Client: How does a nanobody grip a site that mixes opposite charges, exposed loop backbone and a few greasy side chains? My target is a DUF2750 domain-containing protein from Micromonosporaceae.

Target sequence: MSLSGAHKAAFRREVTQEGRVFSIRDGNGFPAPAGNDGRRSVPFWSKPTRAQLIVKHVEAYHDFEVVPIPIDEWLSRWMADLEHDGLLVGVNWAGGKATGFDLTPGQVLRWFAELETAVPAETPAVARS

Starting nanobody: QVQLQESGGGLVQAGGSLRLSCAASGSLNSNYRMGWYRQAPGKEREFVAAIYFDGSTYYADSVKGRFTISRDNAKNTVYLQMNSLKPEDTAVYYCAVRPFITRYSPYWGQGTQVTVSS

Predicted starting complex, target first:
Amino acid sequence: MSLSGAHKAAFRREVTQEGRVFSIRDGNGFPAPAGNDGRRSVPFWSKPTRAQLIVKHVEAYHDFEVVPIPIDEWLSRWMADLEHDGLLVGVNWAGGKATGFDLTPGQVLRWFAELETAVPAETPAVARS
Amino acid sequence: QVQLQESGGGLVQAGGSLRLSCAASGSLNSNYRMGWYRQAPGKEREFVAAIYFDGSTYYADSVKGRFTISRDNAKNTVYLQMNSLKPEDTAVYYCAVRPFITRYSPYWGQGTQVTVSS
């Protein structure tokens, strides 16, 4: 069990309870810093207080404003737009370097739907010929 | 694709006012961001003001209290009311639209010249 796994589990629970997701922005838009693999992630938090700690403690984000996003808007328009732009979803980034768990938009959609792909365990001999 | 139509630039004496308009057409997300940037000769383009669909506004320190950004969502149009103009405000003013999440490759207008004489 990892601490990142606990933060991820908290994210879905808290977002579902709040009906909202939170991000940060300034006059130039939402941040999308590059991770170690060069892919860029837009950060999101499950509670405004989690985002406010980042704004307070991470110098790069001091001038950013915490903004709410309704969950249905986040799962529809936001995930589609992030997918189109090749961006990842940062999940409950924390600490002085604002790091954490990143997912693809597709992974987020599956995660919140709890949809398991229906794949037959075995394809019986449906073709008898 | 988004097209931008800017208007309202011109020559004005110091202390005067101008109102810039920028109309966006084409496919915009419902959570778009519109803003104004400016570029004086020999200088880099700089942020002036922005407004999000939720009405939240942001201003550069150099224009706070003098400039006001507003919008008409029904027309996808943003306005920049520029009061107490100074010669230092002389620049080409560019309208920019950024899709809701995309922070790269904003759509730019062609620019409108604002000249403030002393």
């Amino acid at each position: 069990m990892s601490l990142s796994g606990a933060h991820k589990a908290a994210f879905r629970r808290e977002v579902t309870q709040e009906g909202r997701v939170f991000s940060i922005r300034d006059g130039n838009g939402f941040p999308a810093p590059a991770g170690n693999d060069g892919r860029r992630s837009v950060p999101f938090w499950s509670k405004p207080t989690r985002a406010q700690l980042i704004v307070k403690h991470v110098e790069a984000y001091h001038d950013f404003e915490v903004v709410p996003i309704p969950i249905d808007e986040w799962l529809s328009r936001w995930m589609a737009d992030l997918e189109h732009d090749g961006l990842l979803v940062g999940v409950n980034w924390a600490g002085g370097k604002a790091t954490g768990f990143d997912l693809t938009p597709g992974q987020v959609l599956r995660w919140f739907a709890e949809l398991e792909t229906a794949v037959p365990a075995e394809t019986p001999a449906v073709a008898r010929s | 694709q988004v097209q931008l139509q800017e208007s309202g630039g011109g020559l004005v004496q110091a202390g005067g006012s101008l109102r810039l308009s920028c109309a966006a057409s084409g496919s915009l997300n419902s959570n778009y961001r519109m803003g104004w940037y400016r570029q004086a000769p020999g200088k880099e383009r700089e942020f002036v003001a922005a407004i999000y669909f939720d009405g939240s506004t942001y201003y550069a320190d150099s224009v706070k209290g003098r400039f006001t950004i507003s919008r008409d969502n029904a027309k996808n149009t943003v306005y920049l009311q520029m009061n107490s103009l100074k010669p230092e405000d002389t620049a080409v003013y560019y309208c920019a639209v950024r899709p809701f999440i995309t922070r790269y490759s904003p759509y730019w207008g062609q620019g409108t010249q604002v000249t403030v004489s002393s």

Consultant: It has to replace the water it strips from polar groups while fitting the nonpolar surface. Every verdict on binding here, like every structure, is computed rather than measured. Each variant edits the best nanobody so far, the incumbent, and is judged against it. Numbering is sequential along each chain.

Client: How does leucine in place of Asp54, in CDR2, change binding?

Consultant: It erodes predicted binding. Asp54 forms a salt bridge with target Arg25, which leucine cannot do, and the variant has no reliable pose.

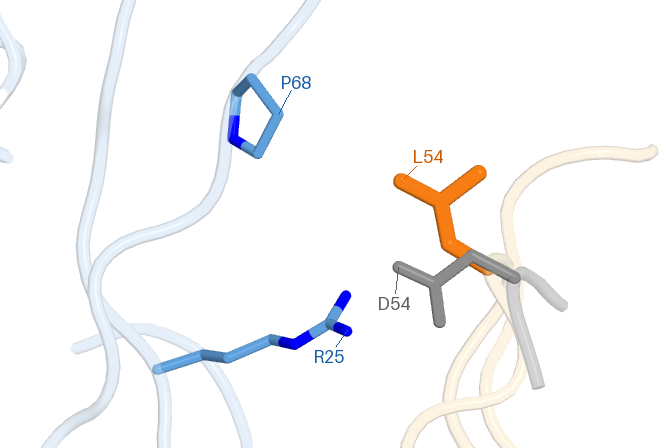
Leucine in place of Asp54, overlaid on the earlier pose near target Arg25 and Pro68, with the old side chain gray, the new orange and the target's residues blue. Here and below, any dashes link polar atoms that lie close in one sampled model; the discussion ignores those that don't recur across predictions.

Client: Good or bad for binding: glutamate in place of Ser56, in CDR2?

Consultant: Bad, by prediction. Ser56 hydrogen-bonds to target Arg25. Glutamate offers a complementary charge but may be too long; its placement is uncertain.

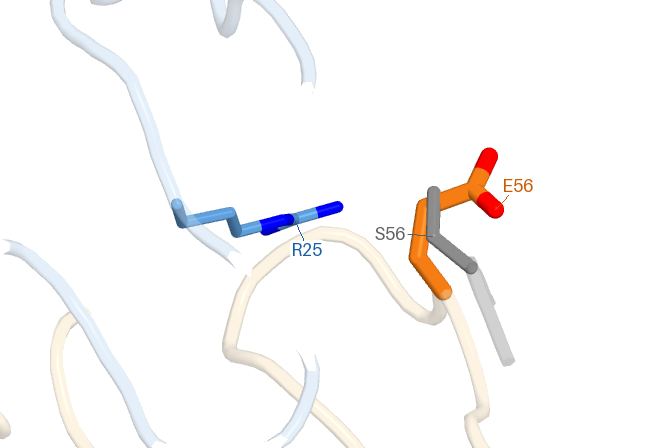
Glutamate in place of Ser56, beside target Arg25.

Client: In which direction does glutamate in place of Arg33, in CDR1, push binding?

Consultant: Downward, as modelled. Arg33 hydrogen-bonds to the target's Gly27 backbone and rests against its Asn28. No convincing pose emerges with glutamate, perhaps because an acid is unwelcome near target Asp26.

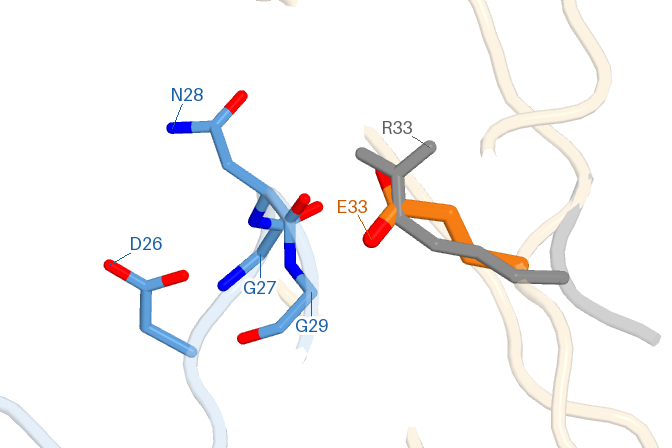
Glutamate in place of Arg33, overlaid on the earlier pose by target Asp26 through Gly29.

Client: What does methionine in place of Thr102, in CDR3, do to binding?

Consultant: It weakens predicted binding. Thr102 only grazes target Asp85 and the variant cannot be placed reliably, so the contacts offer no explanation.

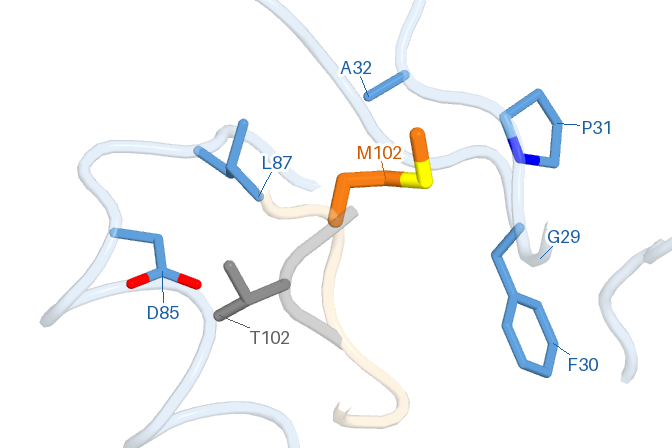
Methionine in place of Thr102, with target Phe30, Asp85 and Leu87.

Client: Is phenylalanine in place of Arg33 good or bad?

Consultant: Good for predicted binding, and this becomes the incumbent. Arginine's contacts give way to a light touch on target Gly27, which hardly explains the gain. Possibly a neutral ring is cheaper to take out of water here than either charge.

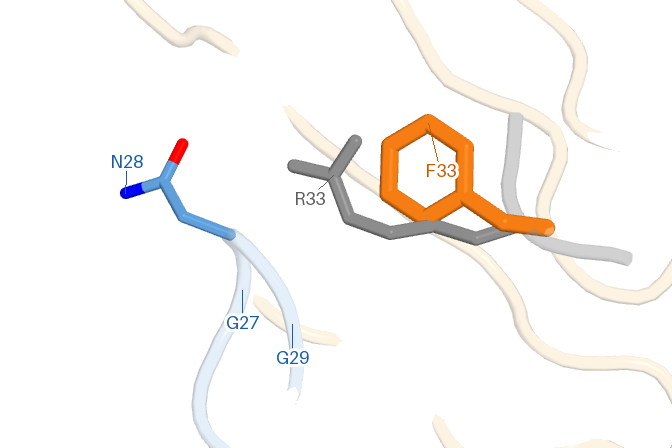
Phenylalanine in place of Arg33, with target Gly27, Asn28 and Gly29.

Client: Which way does asparagine in place of Tyr32, in CDR1, push binding?

Consultant: Downward, in the prediction, leaving the pose uncertain. Tyr32 has no lasting target contact, so its role may be to support its own loop.

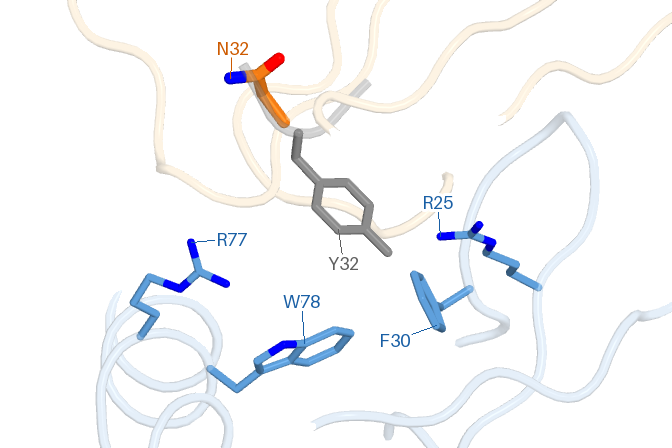
Asparagine in place of Tyr32, with target Phe30, Arg77 and Trp78.

Client: How does glycine in place of Thr102 change binding?

Consultant: It erodes computed binding. In this incumbent, Thr102 hydrogen-bonds to target Asp85 and leans on target Leu87. Glycine removes that side chain and may loosen CDR3; no dependable pose results.

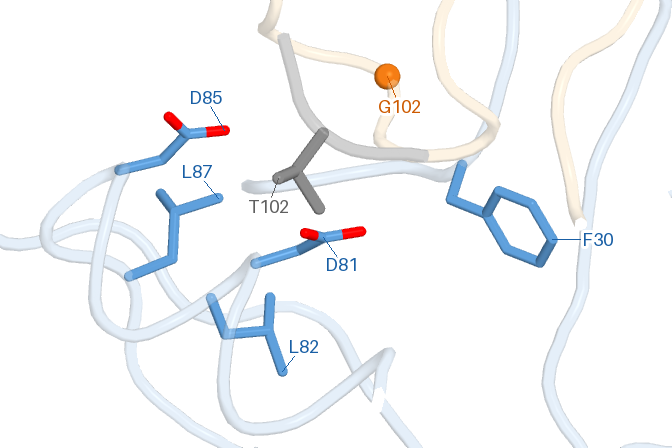
Glycine in place of Thr102, overlaid on the earlier pose near target Asp85 and Leu87.

Client: Good or bad: isoleucine in place of Phe100, in CDR3?

Consultant: Very good, a large predicted gain that is carried forward. Phe100 lies against target Asp81, whereas Ile100 nestles against target Phe30 and Trp78 and makes a backbone-to-backbone hydrogen bond with that Phe30. The smaller, branched side chain seems to let the loop seat on nonpolar surface. Binder Asn31 also gains a hydrogen bond to target Arg77, and binder Phe33 settles onto target Gly27 and Asn28.

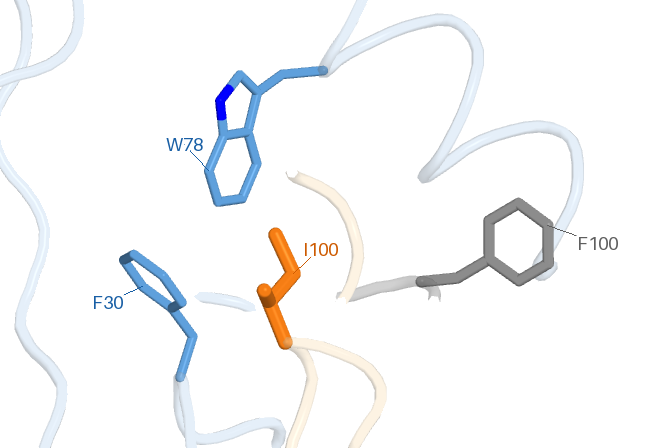
Isoleucine in place of Phe100, with the old binder overlaid on the new pose by target Phe30 and Trp78.

Client: In which direction does arginine in place of Pro99, in CDR3, push binding?

Consultant: Upward, as modelled, making a new incumbent. Proline has no consistent target contact, while arginine forms a salt bridge with target Asp85. Binder Tyr104 gains a hydrogen bond to the same acid, and both probably help.

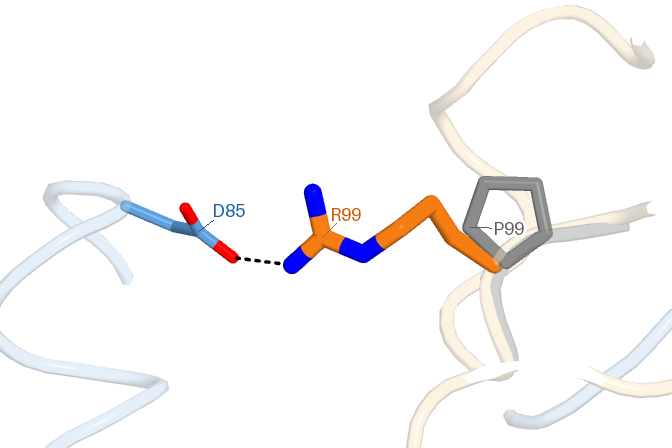
Arginine in place of Pro99, beside target Asp85.

Client: What does lysine in place of Arg99 do?

Consultant: It sharply erodes predicted binding. The charge remains, but the bridge to target Asp85 dwindles to a glancing contact. Binder Arg98 loses its hold on target Asn28, and binder Ile101 trades target Val42 for Leu82. Arginine's broad, forked tip appears to matter beyond its charge.

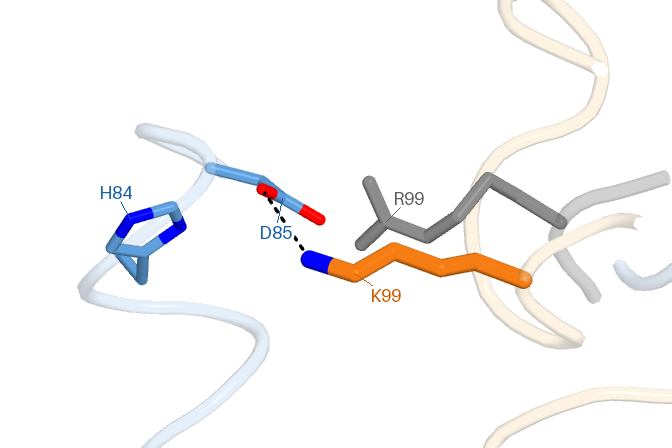
Lysine in place of Arg99, with target His84 and Asp85.

Client: Good or bad: serine in place of Tyr104, in CDR3?

Consultant: Bad, by prediction. Tyrosine lies against target Asp85 and hydrogen-bonds to it; serine scarcely reaches it. New contacts from binder Asn31 to target Arg77 and binder Ile101 to target Leu82 apparently fail to compensate.

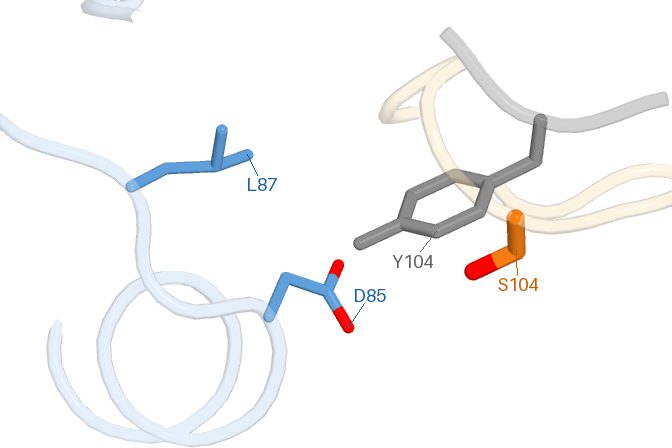
Serine in place of Tyr104, with target Asp85 and Leu87.

Client: Which way does leucine in place of Ile101, in CDR3, move binding?

Consultant: Steeply downward, as computed. Ile101 fits against target Val42 and Leu87. Leucine instead sits on target Phe30 and Trp78, taking over the backbone bond to Phe30 from binder Ile100, while the neighboring binder arginines rearrange their hydrogen bonds. Moving one branch point seems to shift how the loop lines up.

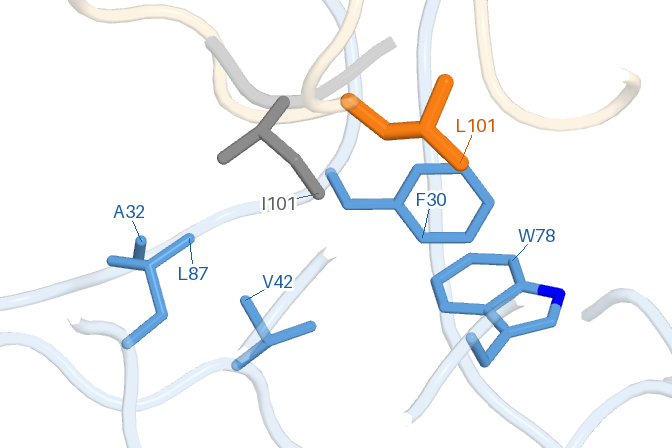
Leucine in place of Ile101, with target Phe30, Val42, Trp78 and Leu87.

Client: How does leucine in place of Arg99 change binding?

Consultant: It greatly weakens predicted binding, probably because the bridge to target Asp85 goes and leucine finds no steady partner. CDR1 gains contacts with target Arg77 and Asp81, but binder Ala50, Arg98 and Ile101 lose contacts with target Gly27, Asn28 and Val42, respectively.

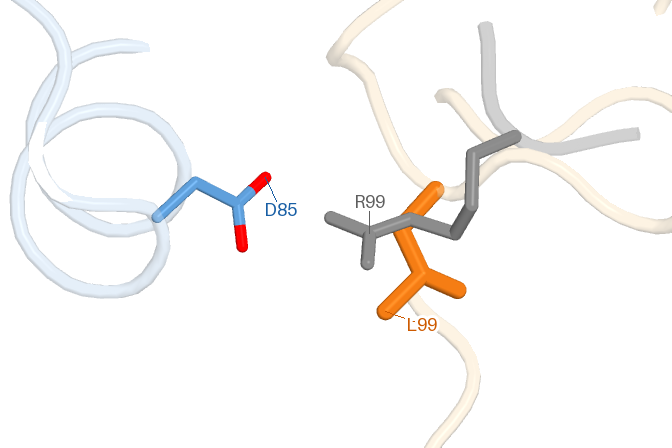
Leucine in place of Arg99, with target Asp85.

Client: Is leucine in place of Tyr58, in CDR2, good or bad?

Consultant: Very bad for modelled binding. Tyr58 hydrogen-bonds to the target's Arg25 and Glu65 and lies across its Asp26, Gly27 and Glu65. Leucine keeps only the Asp26 contact. The pose shifts, and binder Tyr37, Ala50 and Tyr52 lose contacts along that target loop, suggesting that Tyr58 positions its neighbors.

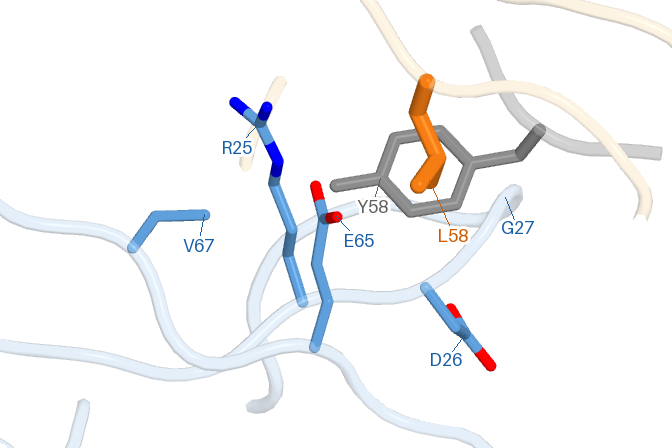
Leucine in place of Tyr58, with target Arg25, Asp26, Gly27 and Glu65.

Client: In which direction does asparagine in place of Asp54 push binding?

Consultant: Far downward, by prediction, with no trustworthy pose. Asparagine has nearly aspartate's shape but cannot form the salt bridge to target Arg25. Together with the leucine variant here, that points to a need for the charge.

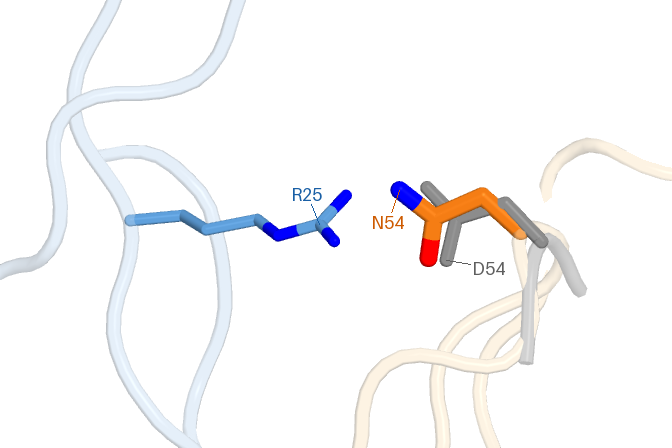
Asparagine in place of Asp54, overlaid on the earlier pose beside target Arg25.

Client: What does isoleucine in place of Tyr52, in CDR2, do?

Consultant: It severely erodes predicted binding. Tyr52 rests on target Arg25 and hydrogen-bonds to the backbone of target Asp26 and Gly29. Isoleucine has neither ring nor hydroxyl, which may be why the pose is unresolved.

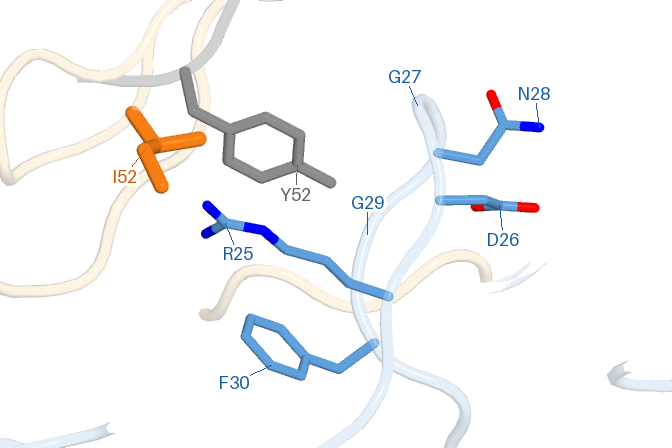
Isoleucine in place of Tyr52, with target Arg25 through Phe30.

Client: Good or bad: asparagine in place of Tyr58?

Consultant: Very bad, as computed, and no clear pose emerges. Asparagine can hydrogen-bond but is probably too short to link target Arg25 and Glu65 as tyrosine does. Given the leucine result, neither polarity nor greasiness alone seems enough.

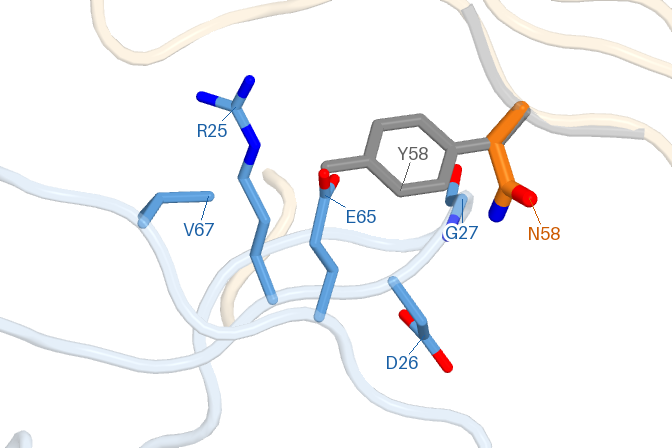
Asparagine in place of Tyr58, overlaid on the earlier pose near target Arg25 and Glu65.

Client: Which way does tyrosine in place of Arg99 push binding?

Consultant: Strongly downward, in the prediction. Tyrosine gives up the bridge to target Asp85 without finding a stable contact. Binder Phe33 comes off target Gly27 and binder Arg98 off target Asn28, although binder Tyr104 now meets target Arg40. Bulk apparently cannot replace the ion pair.

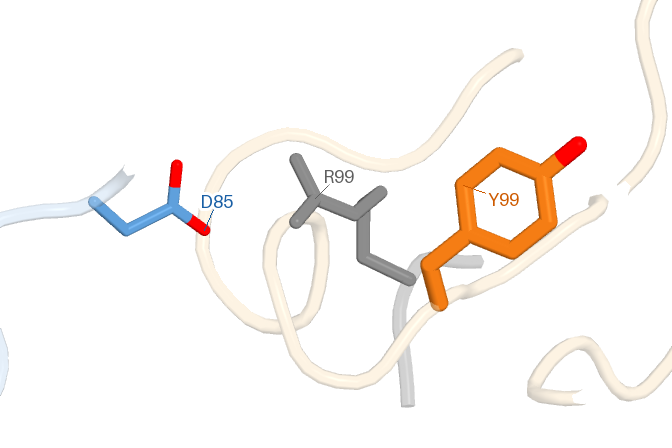
Tyrosine in place of Arg99, with target Asp85.

Client: Which design comes out best overall?

Consultant: The one with phenylalanine in place of Arg33, isoleucine in place of Phe100 and arginine in place of Pro99. Its interface is confidently modelled, and its predicted binding is far better than the starting nanobody's.

Final sequence: QVQLQESGGGLVQAGGSLRLSCAASGSLNSNYFMGWYRQAPGKEREFVAAIYFDGSTYYADSVKGRFTISRDNAKNTVYLQMNSLKPEDTAVYYCAVRRIITRYSPYWGQGTQVTVSS

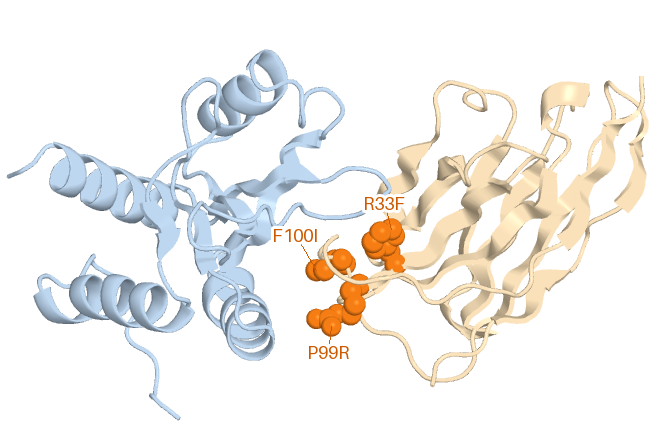
The whole final complex, with the target pale blue, the binder pale orange and side chains that differ from the start as orange spheres.

Client: So what does this target want from a binder?

Consultant: Around target Arg25 and the loop that follows, the predictions favor a precise polar arrangement in CDR2: an acid at 54, a small serine at 56, and tyrosines at 52 and 58 that supply both rings and hydroxyls. In CDR1, they prefer phenylalanine to arginine or glutamate at 33, with Tyr32 retained.

In CDR3, they favor Arg99 and Tyr104 engaging target Asp85, Ile100 against target Phe30 and Trp78, and Ile101 against target Val42 and Leu87. Binder Thr102 stays, and in the final model it joins Ile100 in bonding to the target's Phe30 backbone.

They argue against neutralizing either salt bridge, shrinking the tyrosines, or assuming that similar side chains are interchangeable. Asparagine at 54, lysine at 99 and leucine at 101 all look conservative, yet each carries a large predicted cost.